User: The target is the bacterial sulfur carrier protein ThiS: MQVQVNSEKIEIEEGLTIDKFFFSYANKEARGVALAVNDSVVSRKDWAQTVLHENDRILIITATQGG

The starting binder is a nanobody: QVQLVESGGGLVQAGGSLRLSCAVSGRTSSSNGMGWFRQAPGKEREFVAGIGSSGSFSYVADSAKGRFTISRDNAKNSVYLQMDSLKPEDTALYYCAANGAGPYIIPTSEGSYNYWGQGTQVTVSS

The two are predicted to dock like this:
Amino acid sequence: MQVQVNSEKIEIEEGLTIDKFFFSYANKEARGVALAVNDSVVSRKDWAQTVLHENDRILIITATQGG
Amino acid sequence: QVQLVESGGGLVQAGGSLRLSCAVSGRTSSSNGMGWFRQAPGKEREFVAGIGSSGSFSYVADSAKGRFTISRDNAKNSVYLQMDSLKPEDTALYYCAANGAGPYIIPTSEGSYNYWGQGTQVTVSS
């Protein structure tokens, strides 16, 4: 299924949760990362239970890149 | 380092089939997601198909859906693109590429791929 990550379209497995998505996408720990789905921030404690859906818009912001 | 070598290209009539192969050396292919891109003369390079590092998750672009199948054999460090029902618009230089993404996603942007082969030409005559 297709999702959008920071304006890039990517294909993901159906039923993928945010924690598994982020691990596959970033290949790193989520330290200093904020993540929103469809303009709503998802707390890190909820990543393992939050399922992504077709055409979800994912925004990833890292504090270390913001300088 | 990772090296990618494509093979299997050639001239084929419309409606025919070809199987492209991508040999991966340097690191085990099981640690990389893989994709096929193509570039026709005067056009941008476009995503064709991708497969995750485990081989269980794959995706084929809409232009090739139902006609192309991507697979991998990690024991042989190889990735394959089976191309059936070929059309003249499939004529292009086909590239194998590798990314560092995990098993659950397939990037479709060429900028997400770190290693590239030299390409193999596929020409489909009408």

Where do they meet?

Reply: The site on ThiS includes strand residues Gln2 and Glu8 through Ile12, loop residues Glu13, Leu16 and Asn27, and helix residues Lys20, Phe21, Ser24 and Tyr25. The nanobody, numbered sequentially along its chain, meets it with Phe57 and Tyr59 in CDR2 and a stretch of CDR3 from Gly102 to Ser112. All structures and outcomes here are computed, and none has been checked by experiment.

User: What does Y104R do?

Reply: The binder's Tyr104 lies against the target's Leu16, Lys20 and Ser24, with backbone hydrogen bonds to Glu13 and Ser24. With arginine, predicted affinity falls. No reliable pose emerges, but a flexible cation probably suits a surface of leucine and lysine less than a ring does.

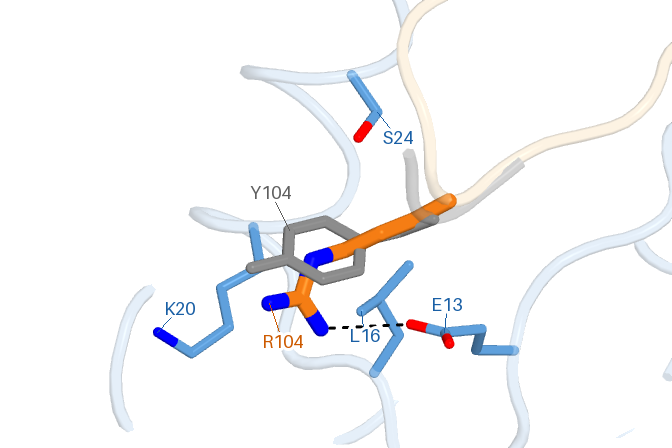
Y104R beside Glu13, Leu16, Lys20 and Ser24, with the old side chain gray, the new one orange and target residues blue. Each close-up shows one of several predicted models, with close polar atoms joined by dashes; only those that persist from model to model count as bonds in the text.

User: And I106L + P107S?

Reply: The binder's Ile106 pairs backbones with the target's Glu11, while Pro107 grazes Glu8 and Ile10. The pair is computed to be strongly unfavorable, and the binder's placement is uncertain. Losing both a β-branched residue and a rigid proline may loosen the loop.

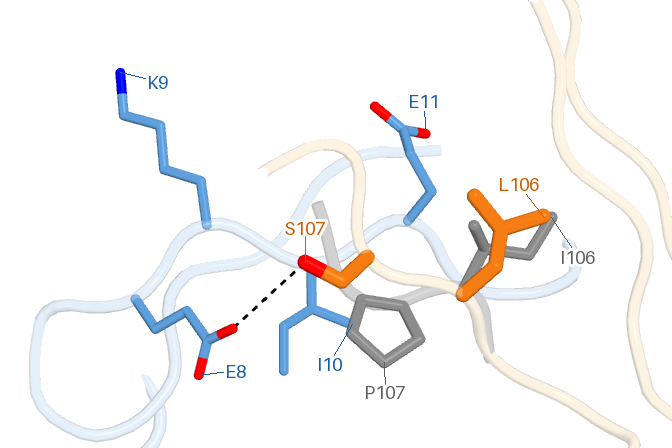
I106L + P107S near target Glu8, Lys9, Ile10 and Glu11.

User: What about I106V + T108K?

Reply: Besides Ile106, this replaces Thr108, which hydrogen-bonds to the backbone of the target's Lys9. Predicted binding is improved, making this the best design so far. Val106 keeps the backbone pairing, while Lys108 forms a salt bridge with the target's Glu11, hydrogen-bonds to Gln2 and rests against Lys9. Charge complementarity is a plausible reason, though the edits' contributions cannot be separated.

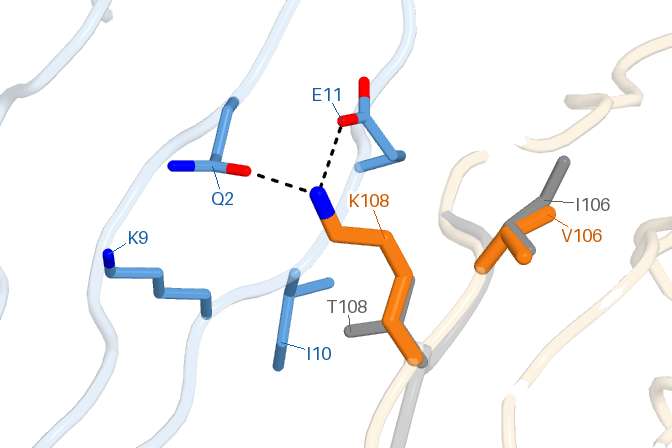
I106V + T108K near target Gln2, Lys9, Ile10 and Glu11.

User: With those carried forward, how does F57L fare?

Reply: Phe57 in CDR2 covers the target's Glu11, Ile12 and Glu13. Leucine is expected to reduce affinity sharply. It still touches Ile12 and Glu13 but loses Glu11, suggesting that a broad, flat ring fits this stretch better.

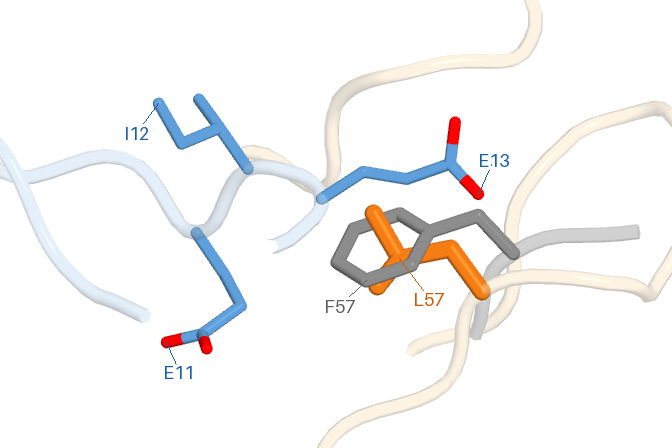
F57L near target Glu11, Ile12 and Glu13.

User: What happens with I105V?

Reply: The binder's Ile105 sits between strand and helix, touching the target's Ile10, Ile12, Ser24 and Tyr25. Predicted binding is essentially unchanged, so isoleucine stays. Valine loses the target isoleucines but keeps Ser24 and Tyr25, and the binder's Gly102 gains a backbone hydrogen bond to Ser24, which may compensate.

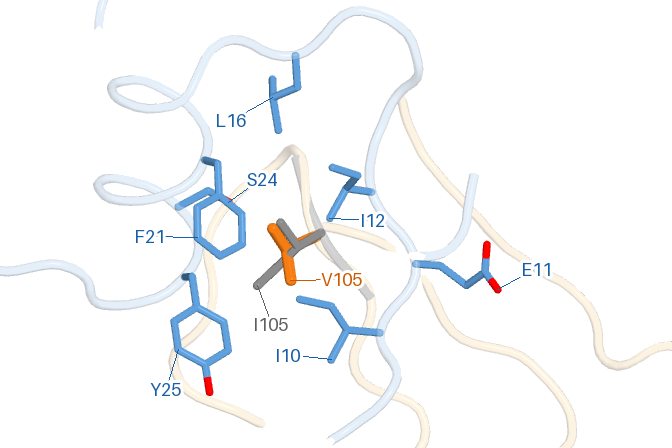
I105V among target Ile10, Ile12, Ser24, Tyr25 and their neighbors.

User: And Y104Q?

Reply: This replaces the ring lying on the target's Leu16, Lys20 and Ser24, and is predicted to be deleterious. Glutamine keeps the backbone bonds, touches Glu13 and Leu16 and adds a hydrogen bond to Ser24, but loses Lys20. The polar gain apparently cannot replace aromatic packing.

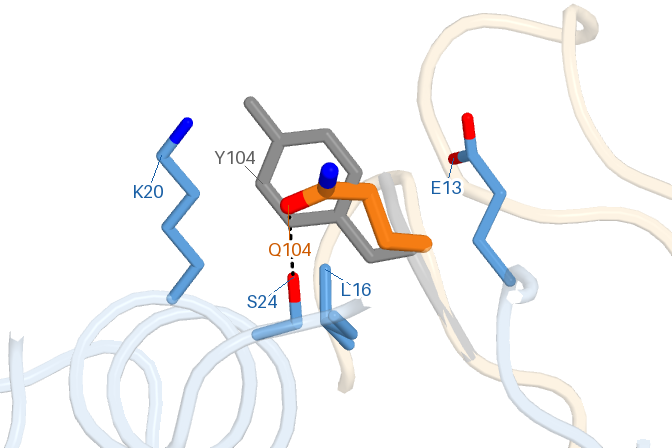
Y104Q near target Glu13, Leu16, Lys20 and Ser24.

User: What about Y59H + I105R?

Reply: The binder's Tyr59 leans on the target's Glu11, and Ile105 occupies the patch around Ile10, Ile12 and Tyr25. Predicted affinity falls steeply, and no dependable pose is found. Burying a charge in that hydrophobic patch is a likely cost, although the histidine could contribute.

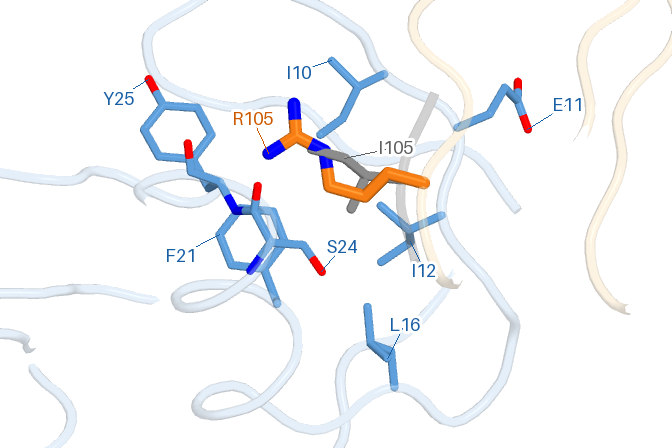
I105R among target Ile10, Ile12, Ser24, Tyr25 and their neighbors.

User: How does Y104E + S112I do?

Reply: Tyr104 rests on the target's helix and Leu16, and the binder's Ser112 hydrogen-bonds to Glu8. The combination is computed to be highly unfavorable. Glu104 hydrogen-bonds to Ser24 but loses Lys20 and sits near the like-charged Glu13, while Ile112 merely packs against Glu8. Repulsion, lost ring packing and the missing serine bond may all matter.

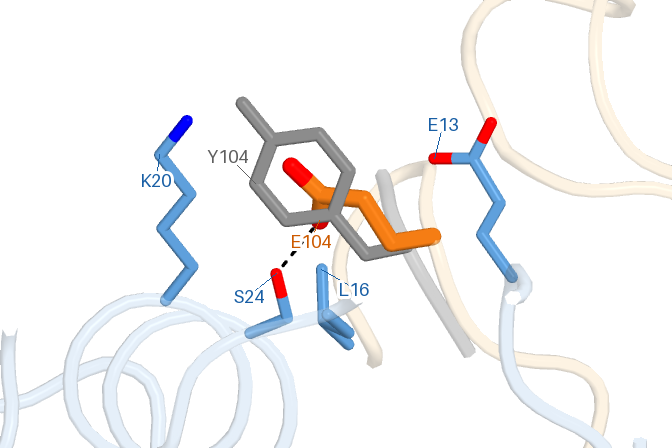
Y104E near target Glu13, Leu16, Lys20 and Ser24.

User: And G102P + K108T?

Reply: The binder's Gly102 shares a backbone hydrogen bond with the target's Ser24, and Lys108 engages Gln2, Lys9 and Glu11. Predicted binding is greatly reduced, with no trustworthy pose. Proline restricts the backbone and has no amide hydrogen, while threonine cannot make the salt bridge, so either could be responsible.

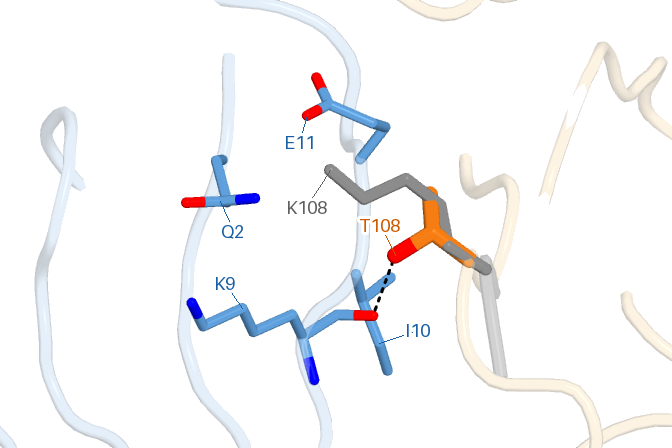
K108T near target Gln2, Lys9, Ile10 and Glu11.

User: What does F57Y + K108M do?

Reply: Both original binder residues touch the target's Glu11, Phe57 with its ring and Lys108 through its salt bridge. These edits are expected to reduce affinity substantially. The complex is too uncertain to read, but methionine lacks lysine's charge, and tyrosine's hydroxyl may be hard to accommodate.

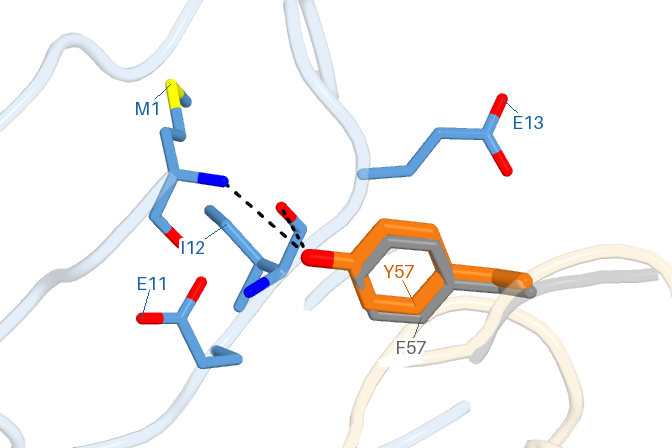
F57Y near target Met1, Glu11, Ile12 and Glu13.

User: What about G102E + V106A?

Reply: The binder's Gly102 and Val106 pair backbones with the target's Ser24 and Glu11, respectively. The variant is predicted to be severely deleterious, and its pose is unresolved. Glutamate may crowd the helix, and alanine favors an extended strand less than valine does.

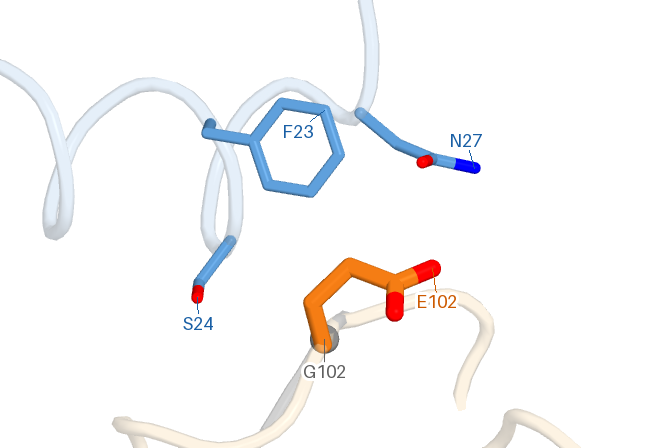
G102E near target Phe23, Ser24 and Asn27.

User: And Y104V?

Reply: Tyr104 again gives up its ring, which spans the target's Leu16, Lys20 and Ser24. Predicted affinity falls markedly, without a credible pose. Hydrophobicity alone seems insufficient, probably because valine is too short to cover that surface.

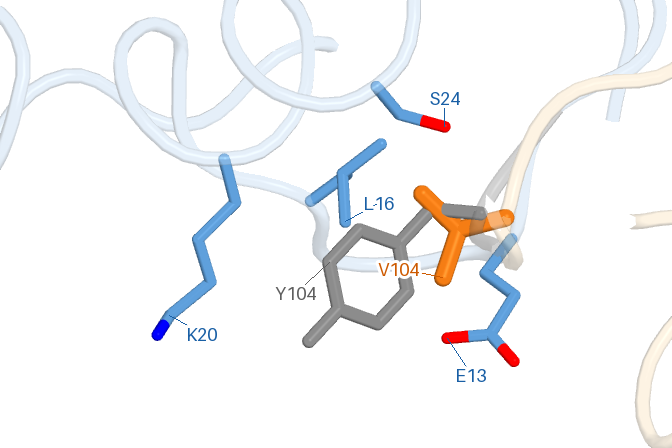
Y104V near target Glu13, Leu16, Lys20 and Ser24.

User: How does F57L + K108T fare?

Reply: Phe57 covers the target's Glu11 through Glu13, and Lys108 reaches Gln2, Lys9 and Glu11. Together the edits are computed to be very unfavorable. Leu57 touches the same stretch, and Thr108 bonds to Lys9's backbone but loses the salt bridge. The binder's Tyr104 and Ser109 gain contacts with Glu13 and Glu8, evidently too little to compensate. F57L alone is already costly, so threonine's share is unclear.

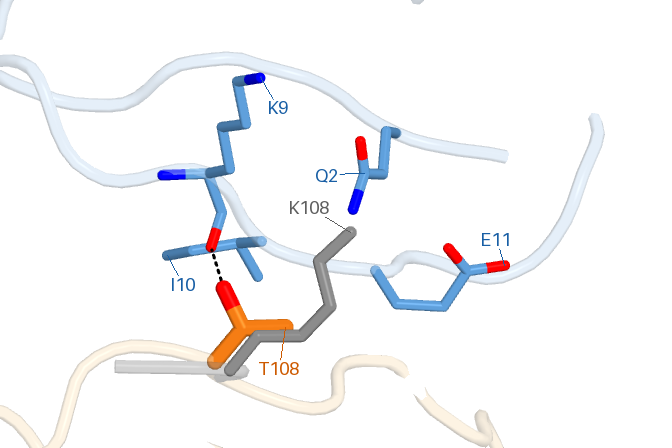
K108T beside target Gln2, Lys9, Ile10 and Glu11.

User: What happens with I105K + P107M?

Reply: The binder's Ile105 nestles between the target's strand and helix, and Pro107 brushes Glu8 and Ile10. Predicted binding is much reduced, and the binder cannot be placed reliably. As with arginine, a charge at 105 probably suits the hydrophobic patch poorly, though methionine's part is unknown.

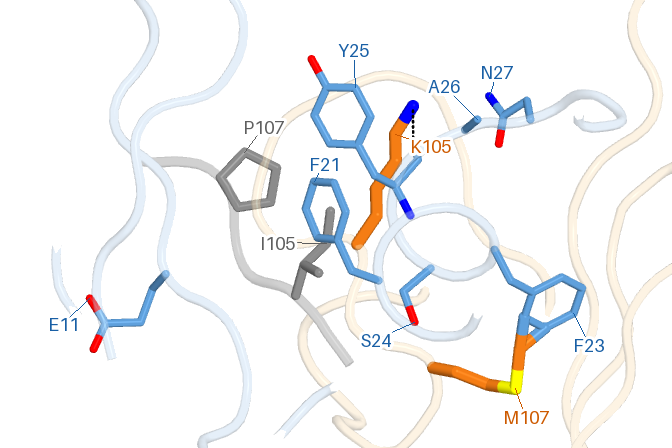
I105K + P107M near target Glu11, Phe21 and Phe23 through Asn27.

User: And Y59W + S112M?

Reply: Tyr59 touches the target's Glu11, and Ser112 hydrogen-bonds to Glu8. The pair is predicted to be roughly neutral and is not kept. Trp59 still touches Glu11, while Met112 trades the hydrogen bond for packing on Glu8 and Tyr25. The binder's Lys108 and Ser109 gain hydrogen bonds to Lys9 and Glu8, so gains and losses may balance.

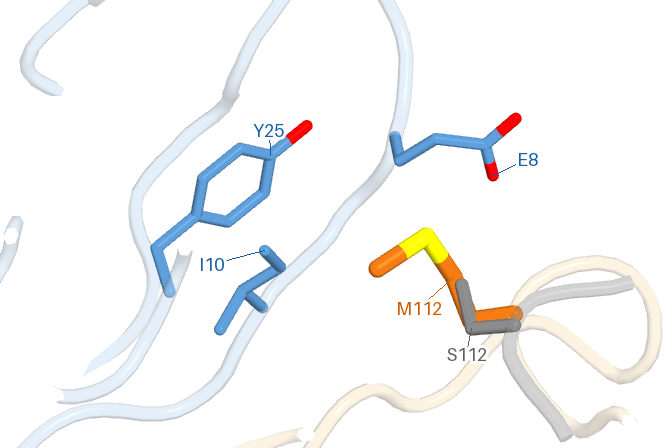
S112M near target Glu8, Ile10 and Tyr25.

User: What does P107R do?

Reply: The binder's Pro107 makes only glancing contact with the target's Glu8 and Ile10. Arginine is expected to enhance affinity, and this becomes the best design so far. It forms a salt bridge with Glu8 and lies against Tyr25, so its length and charge appear to engage a surface that proline leaves largely unused.

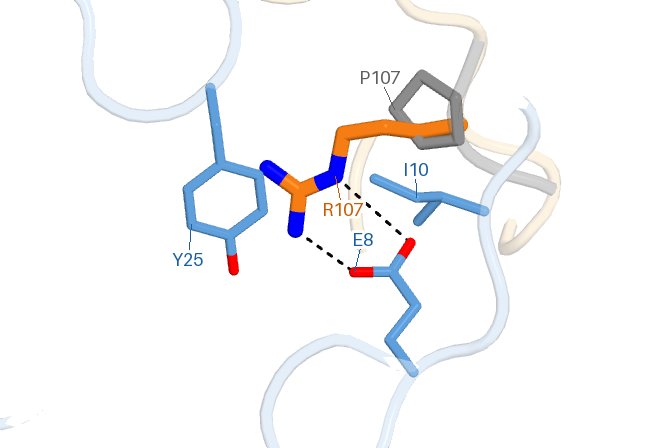
P107R near target Glu8, Ile10 and Tyr25.

User: With that included, what about V106H?

Reply: Val106 pairs its backbone with the target's Glu11. With histidine, predicted affinity falls sharply, and no convincing pose remains. The earlier contacts do not explain this, but a bulkier residue without β-branching may disturb the strand pairing.

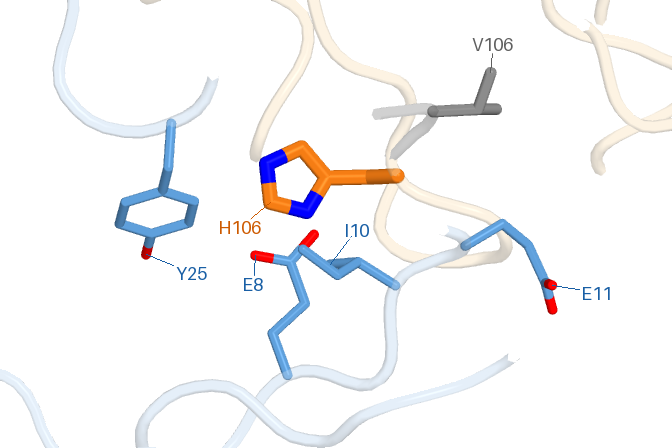
V106H laid onto the earlier design's pose, near target Glu8, Ile10, Glu11 and Tyr25.

User: Which design is best overall?

Reply: The one carrying I106V + P107R + T108K: QVQLVESGGGLVQAGGSLRLSCAVSGRTSSSNGMGWFRQAPGKEREFVAGIGSSGSFSYVADSAKGRFTISRDNAKNSVYLQMDSLKPEDTALYYCAANGAGPYIVRKSEGSYNYWGQGTQVTVSS

Its predicted binding is greatly improved over the start, with moderate confidence in the modelled interface. It has both salt bridges, along with a backbone hydrogen bond from the binder's Gly100 to the target's Asn27.

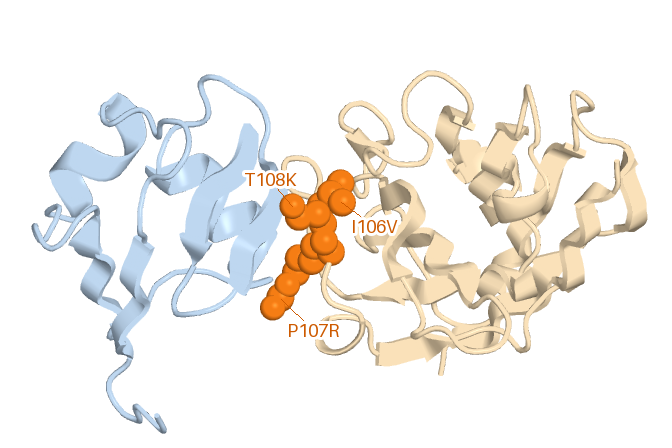
The final complex, with the target pale blue, the binder pale orange and side chains that differ from the start as orange spheres.

User: So what does this target want from a binder?

Reply: The predictions favor a CDR3 that pairs backbones with the target's Glu11, Glu13 and Ser24, with a hydrophobic center and positive charges beside it. In the binder, that means tyrosine at 104 over Leu16 and Lys20, isoleucine or valine at 105, and a β-branched residue at 106. Arg107 and Lys108 complement the target's Glu8 and Glu11, though only the arginine's benefit is isolated. Phenylalanine is favored at 57, while 59 and 112 tolerate tryptophan and methionine together.

The predictions argue against leucine at 57, histidine at 106 and giving up the ring at 104. Charge at 105, replacing Gly102 and removing Lys108 also look risky, although those edits appear only alongside others. Positive charge seems useful where it can reach the strand's glutamates, and unwelcome on the hydrophobic surface.